Target: acyl-CoA thioesterase from Microbacteriaceae, possibly one domain of the full protein: MARAHVEIELRWGDQDAYGHINNVAFARYLEEARVRLFWLGTAREQTGLEGYFRSDDPAGPKMLVAAQHIEFLRVLEYSEHPITIAMWIGKLGGSSIEVHYEVIDGSTTAENGEARVVARAITTVVIVNGETMQPQRLDSEGRKIAKQWSDDPLKLGR

Starting nanobody, numbered sequentially along the chain shown: QVQLQESGGGLVQAGGSLRLSCAASAALSDIIFVGWYRQAPGKERAAAAAAFGDLVTIAADSVKGRFTISRDNAKNTVYLQMNSLKPEDTAVYYCAAALFENDDILYWGQGTQVTVSS

Predicted structure:
């Protein structure tokens, strides 16, 4: 069981007037992490899901975001140092995948020496049949690869 | 287990509008998928529009720009707004849903007739 990691560069334009990364930007960082690790395979770490879910067939399966919850724990200030997103599957459904994340500010360390987690999130992704528009069950090969990237679920709402 | 009840069908002139309703017995927050499907006379049931959670909607090419799916969480109701109706939109329209908890089981309504006259 493993958590995948990707570094995401912050953009100067993501700041609000106080120099804090705007909360809206976090959704883009989560999406970029999913794209690099699950779809395009452009992250250094290779998950194997990118080869499975990528499809050029208009009738092929689609990956759609059905729900997303983001919990902001600490203010993230702009830095030239990239953030790190730890990403894993916290729950594997029949046709859905719960993607769990920790957003880590690598520019500094919390006073107790632990990683500075600034946000946690859960994205529910549904695999959808491109022709019927119905939820489509993840086949046995996809489930096998997904289980390699599974770990304990987050508990949001504290 | 979810019960779905469609309503809002009827007779309408070409170019007109209708809004279909799909009342669900479960809270919409428990529903991962709702879709509208239609079956014209002599044809197989085909997808028209679908919503996944409250974040994503998709529509078939034949109805893009004309049909819009929306929801009212307080009423546990999903809507299909159909504008610029054409005679070829004549069909029985069905609502289908799946729950987050058991997302590979689909529940279907009984259907509502939409007739578009020229």
């Amino acid at each position: 069981m493993a958590r995948a990691h990707v570094e995401i560069e912050l953009r100067w334009g993501d700041q609000d007037a106080y120099g804090h990364i705007n909360n809206v930007a976090f959704a883009r960082y989560l999406e970029e992490a999913r794209v690099r690790l699950f779809w395009l395979g452009t992250a250094r770490e290779q998950t194997g899901l990118e080869g499975y879910f990528r499809s050029d067939d208009p009738a092929g399966p689609k990956m759609l975001v059905a729900a997303q919850h983001i919990e902001f724990l600490r203010v993230l200030e702009y830095s030239e140092h990239p953030i790190t997103i730890a990403m894993w599957i916290g729950k594997l459904g029949g046709s859905s995948i719960e993607v769990h994340y920790e957003v880590i500010d690598g520019s500094t360390t919390a006073e107790n020496g632990e990683a500075r987690v600034v946000a946690r999130a859960i994205t529910t992704v549904v695999i959808v049949n491109g022709e019927t528009m119905q939820p489509q069950r993840l086949d046995s090969e996809g489930r096998k690869i997904a289980k390699q990237w599974s770990d304990d679920p987050l508990k949001l709402g504290r | 287990q979810v019960q779905l009840q469609e309503s809002g069908g009827g007779l309408v002139q070409a170019g007109g509008s209708l809004r279909l309703s799909c009342a669900a017995s479960a809270a919409l927050s428990d529903i991962i998928f709702v879709g509208w499907y239609r079956q014209a006379p002599g044809k197989e049931r085909a997808a028209a529009a679908a919503a996944f959670g409250d974040l994503v909607t998709i529509a078939a090419d034949s109805v893009k720009g004309r049909f819009t799916i929306s929801r009212d969480n307080a009423k546990n109701t999903v809507y299909l707004q159909m504008n610029s109706l054409k005679p070829e939109d004549t069909a029985v329209y069905y609502c289908a849903a799946a729950l987050f908890e058991n997302d590979d089981i689909l529940y279907w309504g009984q259907g509502t007739q939409v007739t578009v006259s020229s």

All the structures and binding outcomes described here come from a structure prediction model, not from laboratory measurement.

## Step 1: Ile58Pro

What happens when Ile58, in CDR2 of the nanobody, becomes Pro? In the starting design, which is the first incumbent, Ile58 packs against the target's Met133.

The variant ranks far lower, and the incumbent stays. The model offers no dependable placement for Pro58, so there are no new contacts to read. A likely reason is that Pro is rigid and lacks the backbone NH of other residues, which can disturb a loop as well as remove the Ile side chain.

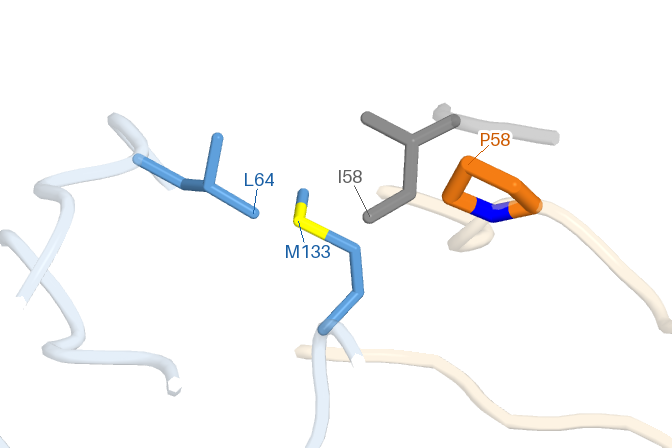
The Ile58Pro substitution, with the old side chain in gray, the new one in orange and the target's Leu64 and Met133 in blue. These views use one predicted model apiece and draw its polar contacts as dashes; the text follows the consensus of the predictions, so the two can differ.

## Step 2: Ile32Phe, Phe33Thr and Asp103Glu

Can two CDR1 residues and one CDR3 residue change together? Ile32 packs on the target's Val126, and Phe33 covers Met133, Gln134 and Pro135. Asp103 is the polar anchor: its side chain hydrogen-bonds to Ser95 and Ser96 and to the backbone of Gly94, Ser95 and Ser96, while its own backbone also bonds to Ser95. The substitutions are Ile32Phe, Phe33Thr and Asp103Glu.

Predicted affinity is far lower, so none of the three is kept. The modelled interface is too uncertain to show what the new residues touch. Thr33 gives up an aromatic surface and Glu103 is longer than Asp, and either could contribute, but the trio cannot be untangled.

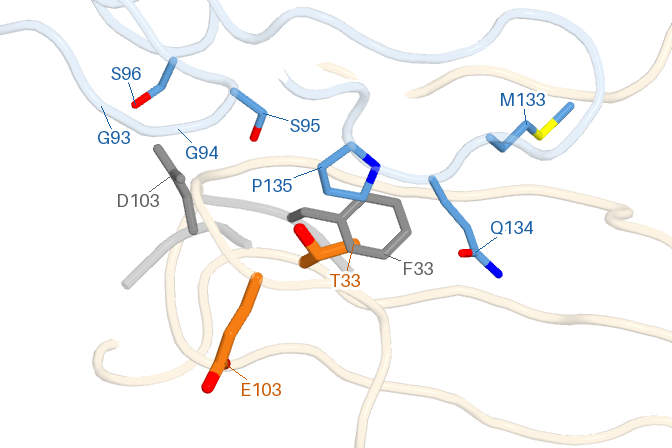
The Asp103Glu and Phe33Thr substitutions, shown with target residues Gly93, Gly94, Ser95, Ser96, Met133, Gln134 and Pro135.

## Step 3: Phe52Trp

Is there room for a larger aromatic residue at position 52? Phe52, in CDR2, packs on the target's Leu64, Ala66, Val126 and Val128, a thoroughly greasy patch. The substitution is Phe52Trp.

This one ranks far lower than the incumbent, which is unchanged. No trustworthy position emerges for Trp52. Trp is as aromatic as Phe but bulkier, so the likeliest problem is size rather than polarity.

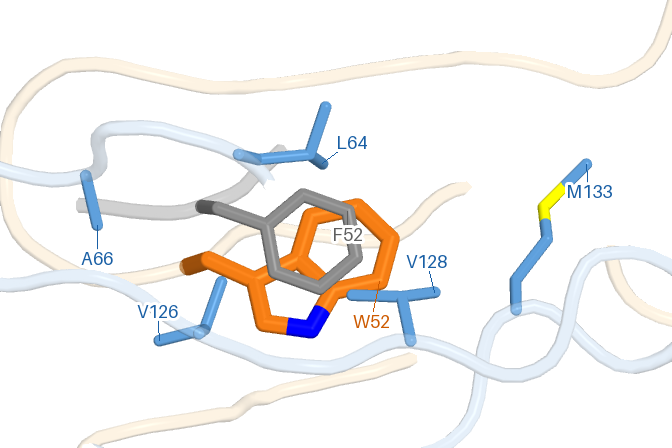
The Phe52Trp substitution, shown with target residues Leu64, Ala66, Val126, Val128 and Met133.

## Step 4: Phe33Trp, Val56Thr and Leu106Val

What do three substitutions spread over the three CDRs do together? Phe33 (CDR1) packs on Met133, Gln134 and Pro135 of the target, Val56 (CDR2) on Leu64, and Leu106 (CDR3) on Gln134. They become Trp33, Thr56 and Val106.

The variant ranks level with the incumbent, and the starting design is retained. Trp33 keeps only Pro135, and Val106 has no lasting contact with the target. Thr56 still packs on Leu64 and adds a side-chain hydrogen bond to the backbone of Val65. Elsewhere, the nanobody's Phe100 gains Ala66 and Ala67, while Asp103 loses its packing on Gly94 and its backbone bond to Ser95. Gains and losses may cancel, but the mixture does not say which substitution helps.

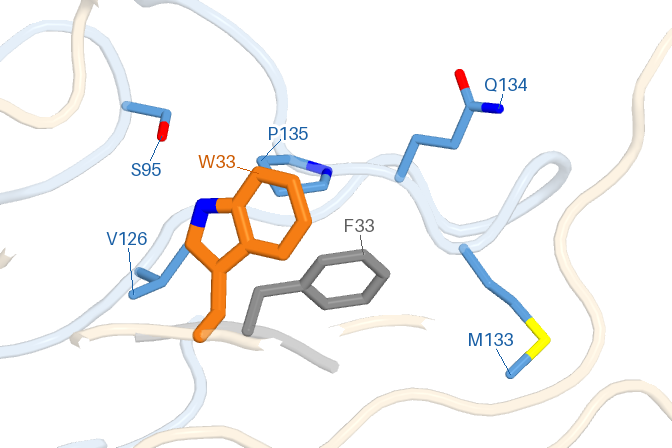
The Phe33Trp substitution, shown with target residues Ser95, Val126, Met133, Gln134 and Pro135.

## Step 5: Asp54Glu

Does a longer acidic side chain reach anything useful from position 54? Asp54, in CDR2, makes only marginal contact with the target's Ala66. The substitution is Asp54Glu.

Predicted affinity is about the same, and Asp54 stays in the incumbent. Glu54 has the same marginal contact with Ala66. The charge is unchanged and the extra length finds no new partner, which fits the flat result.

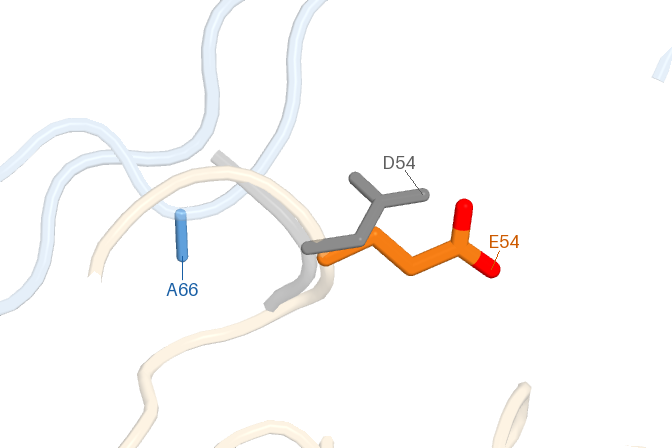
The Asp54Glu substitution, shown with the target's Ala66.

## Step 6: Asp103Thr

How much does the nanobody need the acid at position 103? Asp103 holds the hydrogen-bond network with Gly94, Ser95 and Ser96 described in step 2. Here it becomes Thr, which is small and polar but uncharged.

The two designs rank about equally, so the incumbent keeps Asp103. Thr103 retains a hydrogen bond to Ser95 but loses the rest of the network. Meanwhile Ile32 gains packing on Ala66, and Phe100 on Ala67. That added nonpolar contact may offset the lost bonds, though the contacts alone do not prove it.

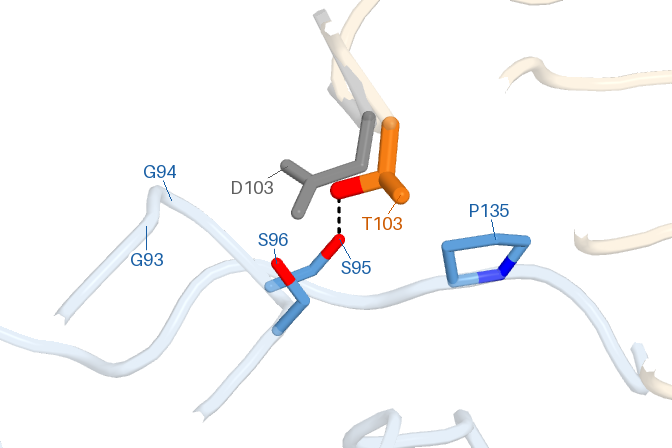
The Asp103Thr substitution, shown with target residues Gly93, Gly94, Ser95, Ser96 and Pro135.

## Step 7: Asp103Phe

And if the same CDR3 position carries a large nonpolar ring instead? Asp103Phe replaces the side chain that bonds to Ser95, Ser96 and the backbone around them.

Predicted affinity is far lower, and Asp103 remains. The model cannot place Phe103 with any confidence. Phe is much larger than Asp, and its side chain cannot make the hydrogen bonds, so it probably suits this polar stretch of the target poorly.

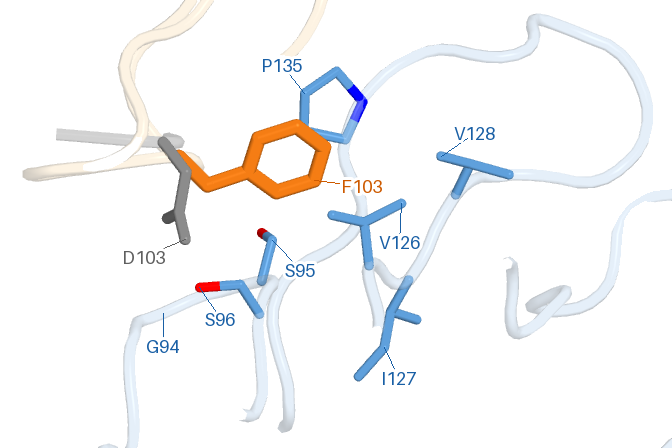
The Asp103Phe substitution, shown with target residues Gly94, Ser95, Ser96, Val126, Ile127, Val128 and Pro135.

## Step 8: Phe33Val

Would a smaller nonpolar residue serve at position 33? The CDR1 residue Phe33 spreads over the target's Met133, Gln134 and Pro135. The substitution, this time alone, is Phe33Val.

It ranks lower than the incumbent, so Phe33 stays. Val33 touches only Pro135. Asp103 gains packing on Gly93, but Val56 loses Leu64. The simplest inference is that Val is too small to cover what the aromatic ring covers.

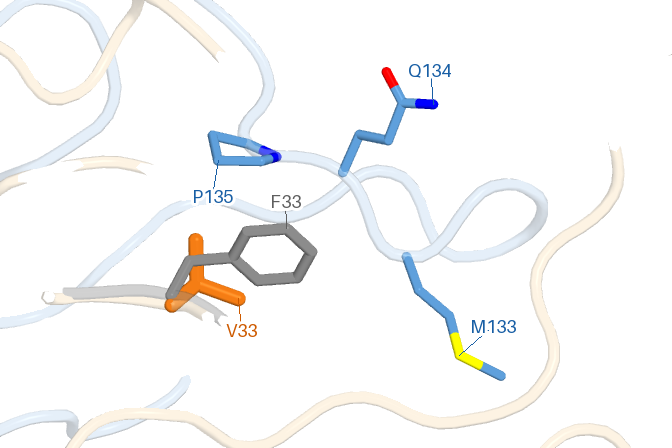
The Phe33Val substitution, shown with target residues Met133, Gln134 and Pro135.

## Step 9: Ile32Val, Phe52Leu and Gly53Phe

Can bulk be moved from position 52 to its neighbor? Ile32 (CDR1) packs on Val126, Phe52 (CDR2) on Leu64, Ala66, Val126 and Val128, and Gly53 (CDR2) only grazes Ala66. The substitutions are Ile32Val, Phe52Leu and Gly53Phe.

The trio ranks far lower, and nothing from it is carried forward. None of the new side chains has a reliable modelled position. Leu52 lacks the aromatic ring and Phe53 adds bulk where there was no side chain, so both are suspects, with neither singled out.

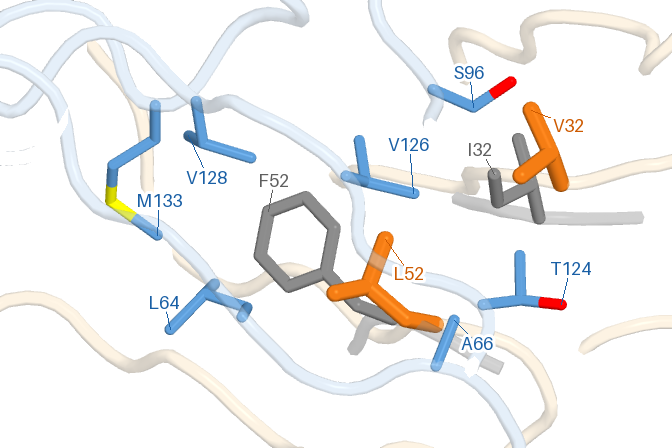
The Phe52Leu and Ile32Val substitutions, shown with target residues Leu64, Ala66, Ser96, Thr124, Val126, Val128 and Met133.

## Step 10: Ala50Pro

Does position 50, at the edge of the contact area, tolerate Pro? Ala50, in CDR2, comes only lightly against the target's Met133. The substitution is Ala50Pro.

Predicted affinity is lower, though the drop is smaller than for Ile58Pro, and the incumbent keeps Ala50. The pose is again too uncertain to give contacts. Since Ala50 had little contact to lose, the restricted backbone of Pro is a plausible cause.

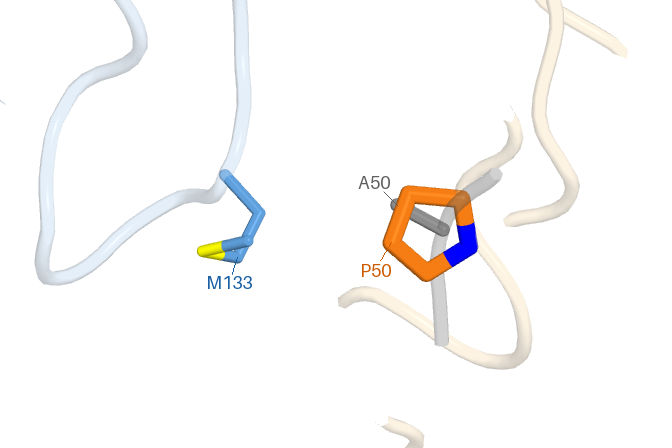
The Ala50Pro substitution, shown with the target's Met133.

## Step 11: Val56Thr

What does Val56Thr do without the partners it had in step 4? Val56, in CDR2, packs on the target's Leu64 and makes no hydrogen bond.

This design ranks higher and becomes the incumbent, carrying Thr56 forward. Thr56 still packs on Leu64, and its side chain now hydrogen-bonds to the backbone of Val65. Ala50 also packs on Met133, and Phe100 on Ala67. Thr is close to Val in size but has a hydroxyl, so it probably gains a polar contact at little cost in packing.

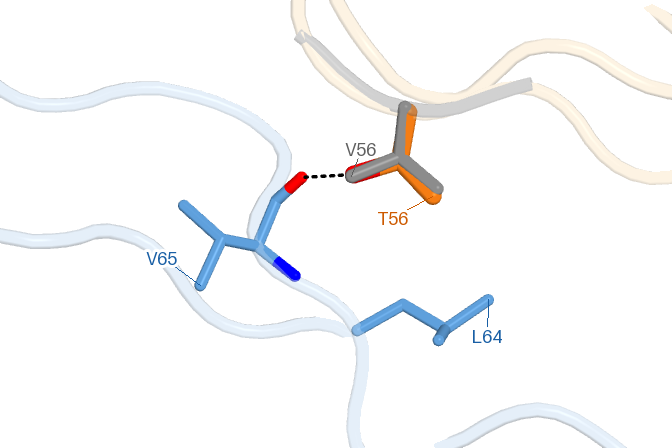
The Val56Thr substitution, shown with target residues Leu64 and Val65.

## Step 12: Asp104Trp

Is a salt bridge the best use of position 104? Asp104, in CDR3, pairs its negative charge with the target's Arg137. The substitution is Asp104Trp, which gives up that charge.

Predicted affinity is higher, and the new incumbent holds both Thr56 and Trp104. Trp104 packs on Arg137 and also on Gly94. Asp54 gains a backbone-to-backbone hydrogen bond with Ala66, while Phe100 loses Ala67. The broad aromatic surface of Trp seems to more than repay the lost charge pairing.

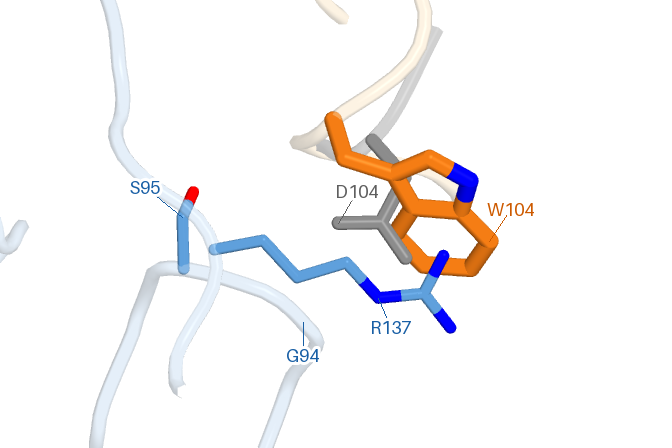
The Asp104Trp substitution, shown with target residues Gly94, Ser95 and Arg137.

## Step 13: Asp103His

Could His, a ring that can still hydrogen-bond, stand in for Asp103? In the incumbent, Asp103 keeps its bonds to Ser95, Ser96 and the backbone from Gly94 to Ser96. The substitution is Asp103His.

The variant ranks far lower, and the incumbent is untouched. His103 gets no dependable placement. His is bulkier than Asp and lacks its negative charge; because uncharged Thr held level here, size looks the likelier problem.

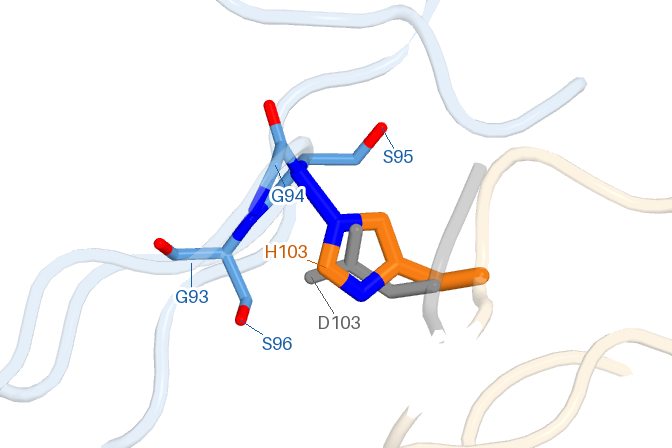
The Asp103His substitution, shown with target residues Gly93, Gly94, Ser95 and Ser96.

## Step 14: Leu106Ala

How much side chain does position 106 need? Leu106, in CDR3, packs on the target's Gln134. Leu106Ala cuts it down to a single methyl group.

Predicted affinity is far lower, and Leu106 stays. Ala106 has no lasting contact with the target, and losses spread: Phe33 leaves Gln134, Tyr37 loses its hydrogen bond to the backbone of Thr132, and Ala47 leaves Met133. Leu55 gains a backbone-to-backbone bond with Ala66, and Phe100 packs on Lys91 and Leu92. Missing nonpolar bulk may unsettle the neighbors, since losing Gln134 alone did not sink the step 4 trio with Val106.

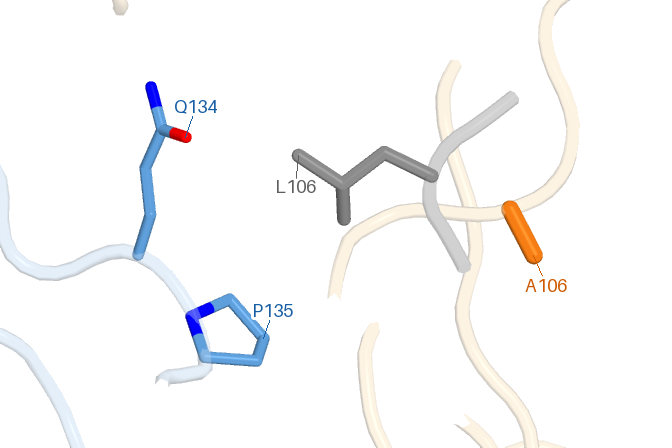
The Leu106Ala substitution, shown with target residues Gln134 and Pro135.

## Step 15: Phe52Tyr, Leu55Val and Phe100Tyr

What if two Phe residues gain a hydroxyl while a nearby Leu is trimmed? In the incumbent, Phe52 (CDR2) packs on Leu64, Ala66, Val126 and Val128, Leu55 (CDR2) on Val65, Ala66, Ala67 and Gln68, and Phe100 (CDR3) on Thr124. The substitutions are Phe52Tyr, Leu55Val and Phe100Tyr.

Together they rank higher, and all three join the incumbent. Tyr52 gives up Val126 but keeps the other three contacts, and its side chain hydrogen-bonds to the backbone of Met133. Val55 loses only Gln68, Tyr100 lightly touches Ala66, Ala67 and Thr124, and Phe33 gains packing on Met133. Tyr52's added polar contact is a plausible source of the gain, but no variant separates the three.

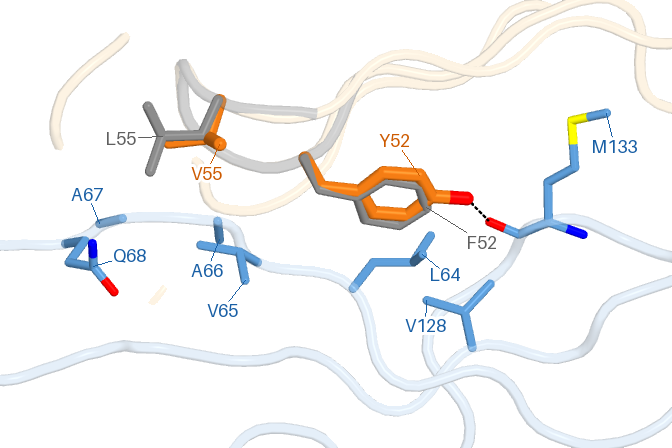
The Phe52Tyr and Leu55Val substitutions, shown with target residues Leu64, Val65, Ala66, Ala67, Gln68, Val128 and Met133.

## The final design

Which design stands at the end? It is the one from step 15, with Val56Thr, Asp104Trp, Phe52Tyr, Leu55Val and Phe100Tyr. It ranks far higher than the start, with a confidently predicted interface, though whether it really binds is unknown.

Final nanobody: QVQLQESGGGLVQAGGSLRLSCAASAALSDIIFVGWYRQAPGKERAAAAAAYGDVTTIAADSVKGRFTISRDNAKNTVYLQMNSLKPEDTAVYYCAAALYENDWILYWGQGTQVTVSS

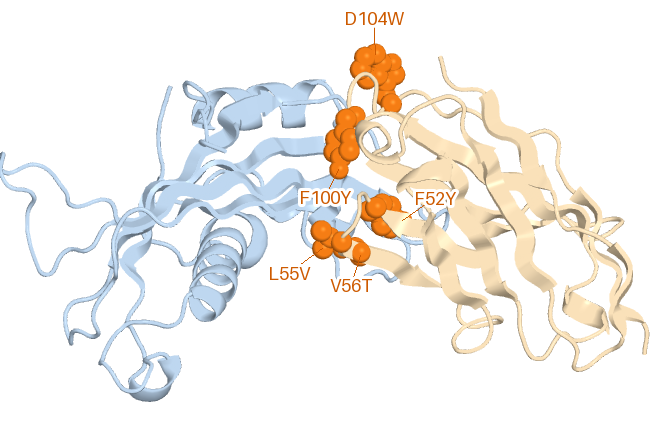
The whole final complex, with the target in pale blue, the nanobody in pale orange and the side chains that differ from the start as orange spheres.

## What this target wants from a binder

Where should a designer spend effort? The predictions favor an aromatic residue at position 52, over the target's Leu64, Ala66 and Val128. Phe and Tyr both serve, Tyr only as part of a successful trio, while Trp appears too large. At position 33, Phe covers Met133 to Pro135 better than Val; Trp is unresolved, having been tried only in a mixture.

Which positions want polarity? Position 103, facing Gly94 to Ser96, favors a small polar side chain: Asp and Thr rank alike, while Phe and His fall far behind. Position 56 favors Thr, which combines packing on Leu64 with a bond to the backbone of Val65. At position 104, Trp against Arg137 and Gly94 is predicted to beat an acid.

What is best avoided? The predictions disfavor Pro at positions 50 and 58, and Ala at position 106, where Leu is the safest choice. Position 54 appears indifferent to Asp or Glu. The separate effects of substitutions at positions 32, 53, 55 and 100 remain open, because they were only ever tested in company.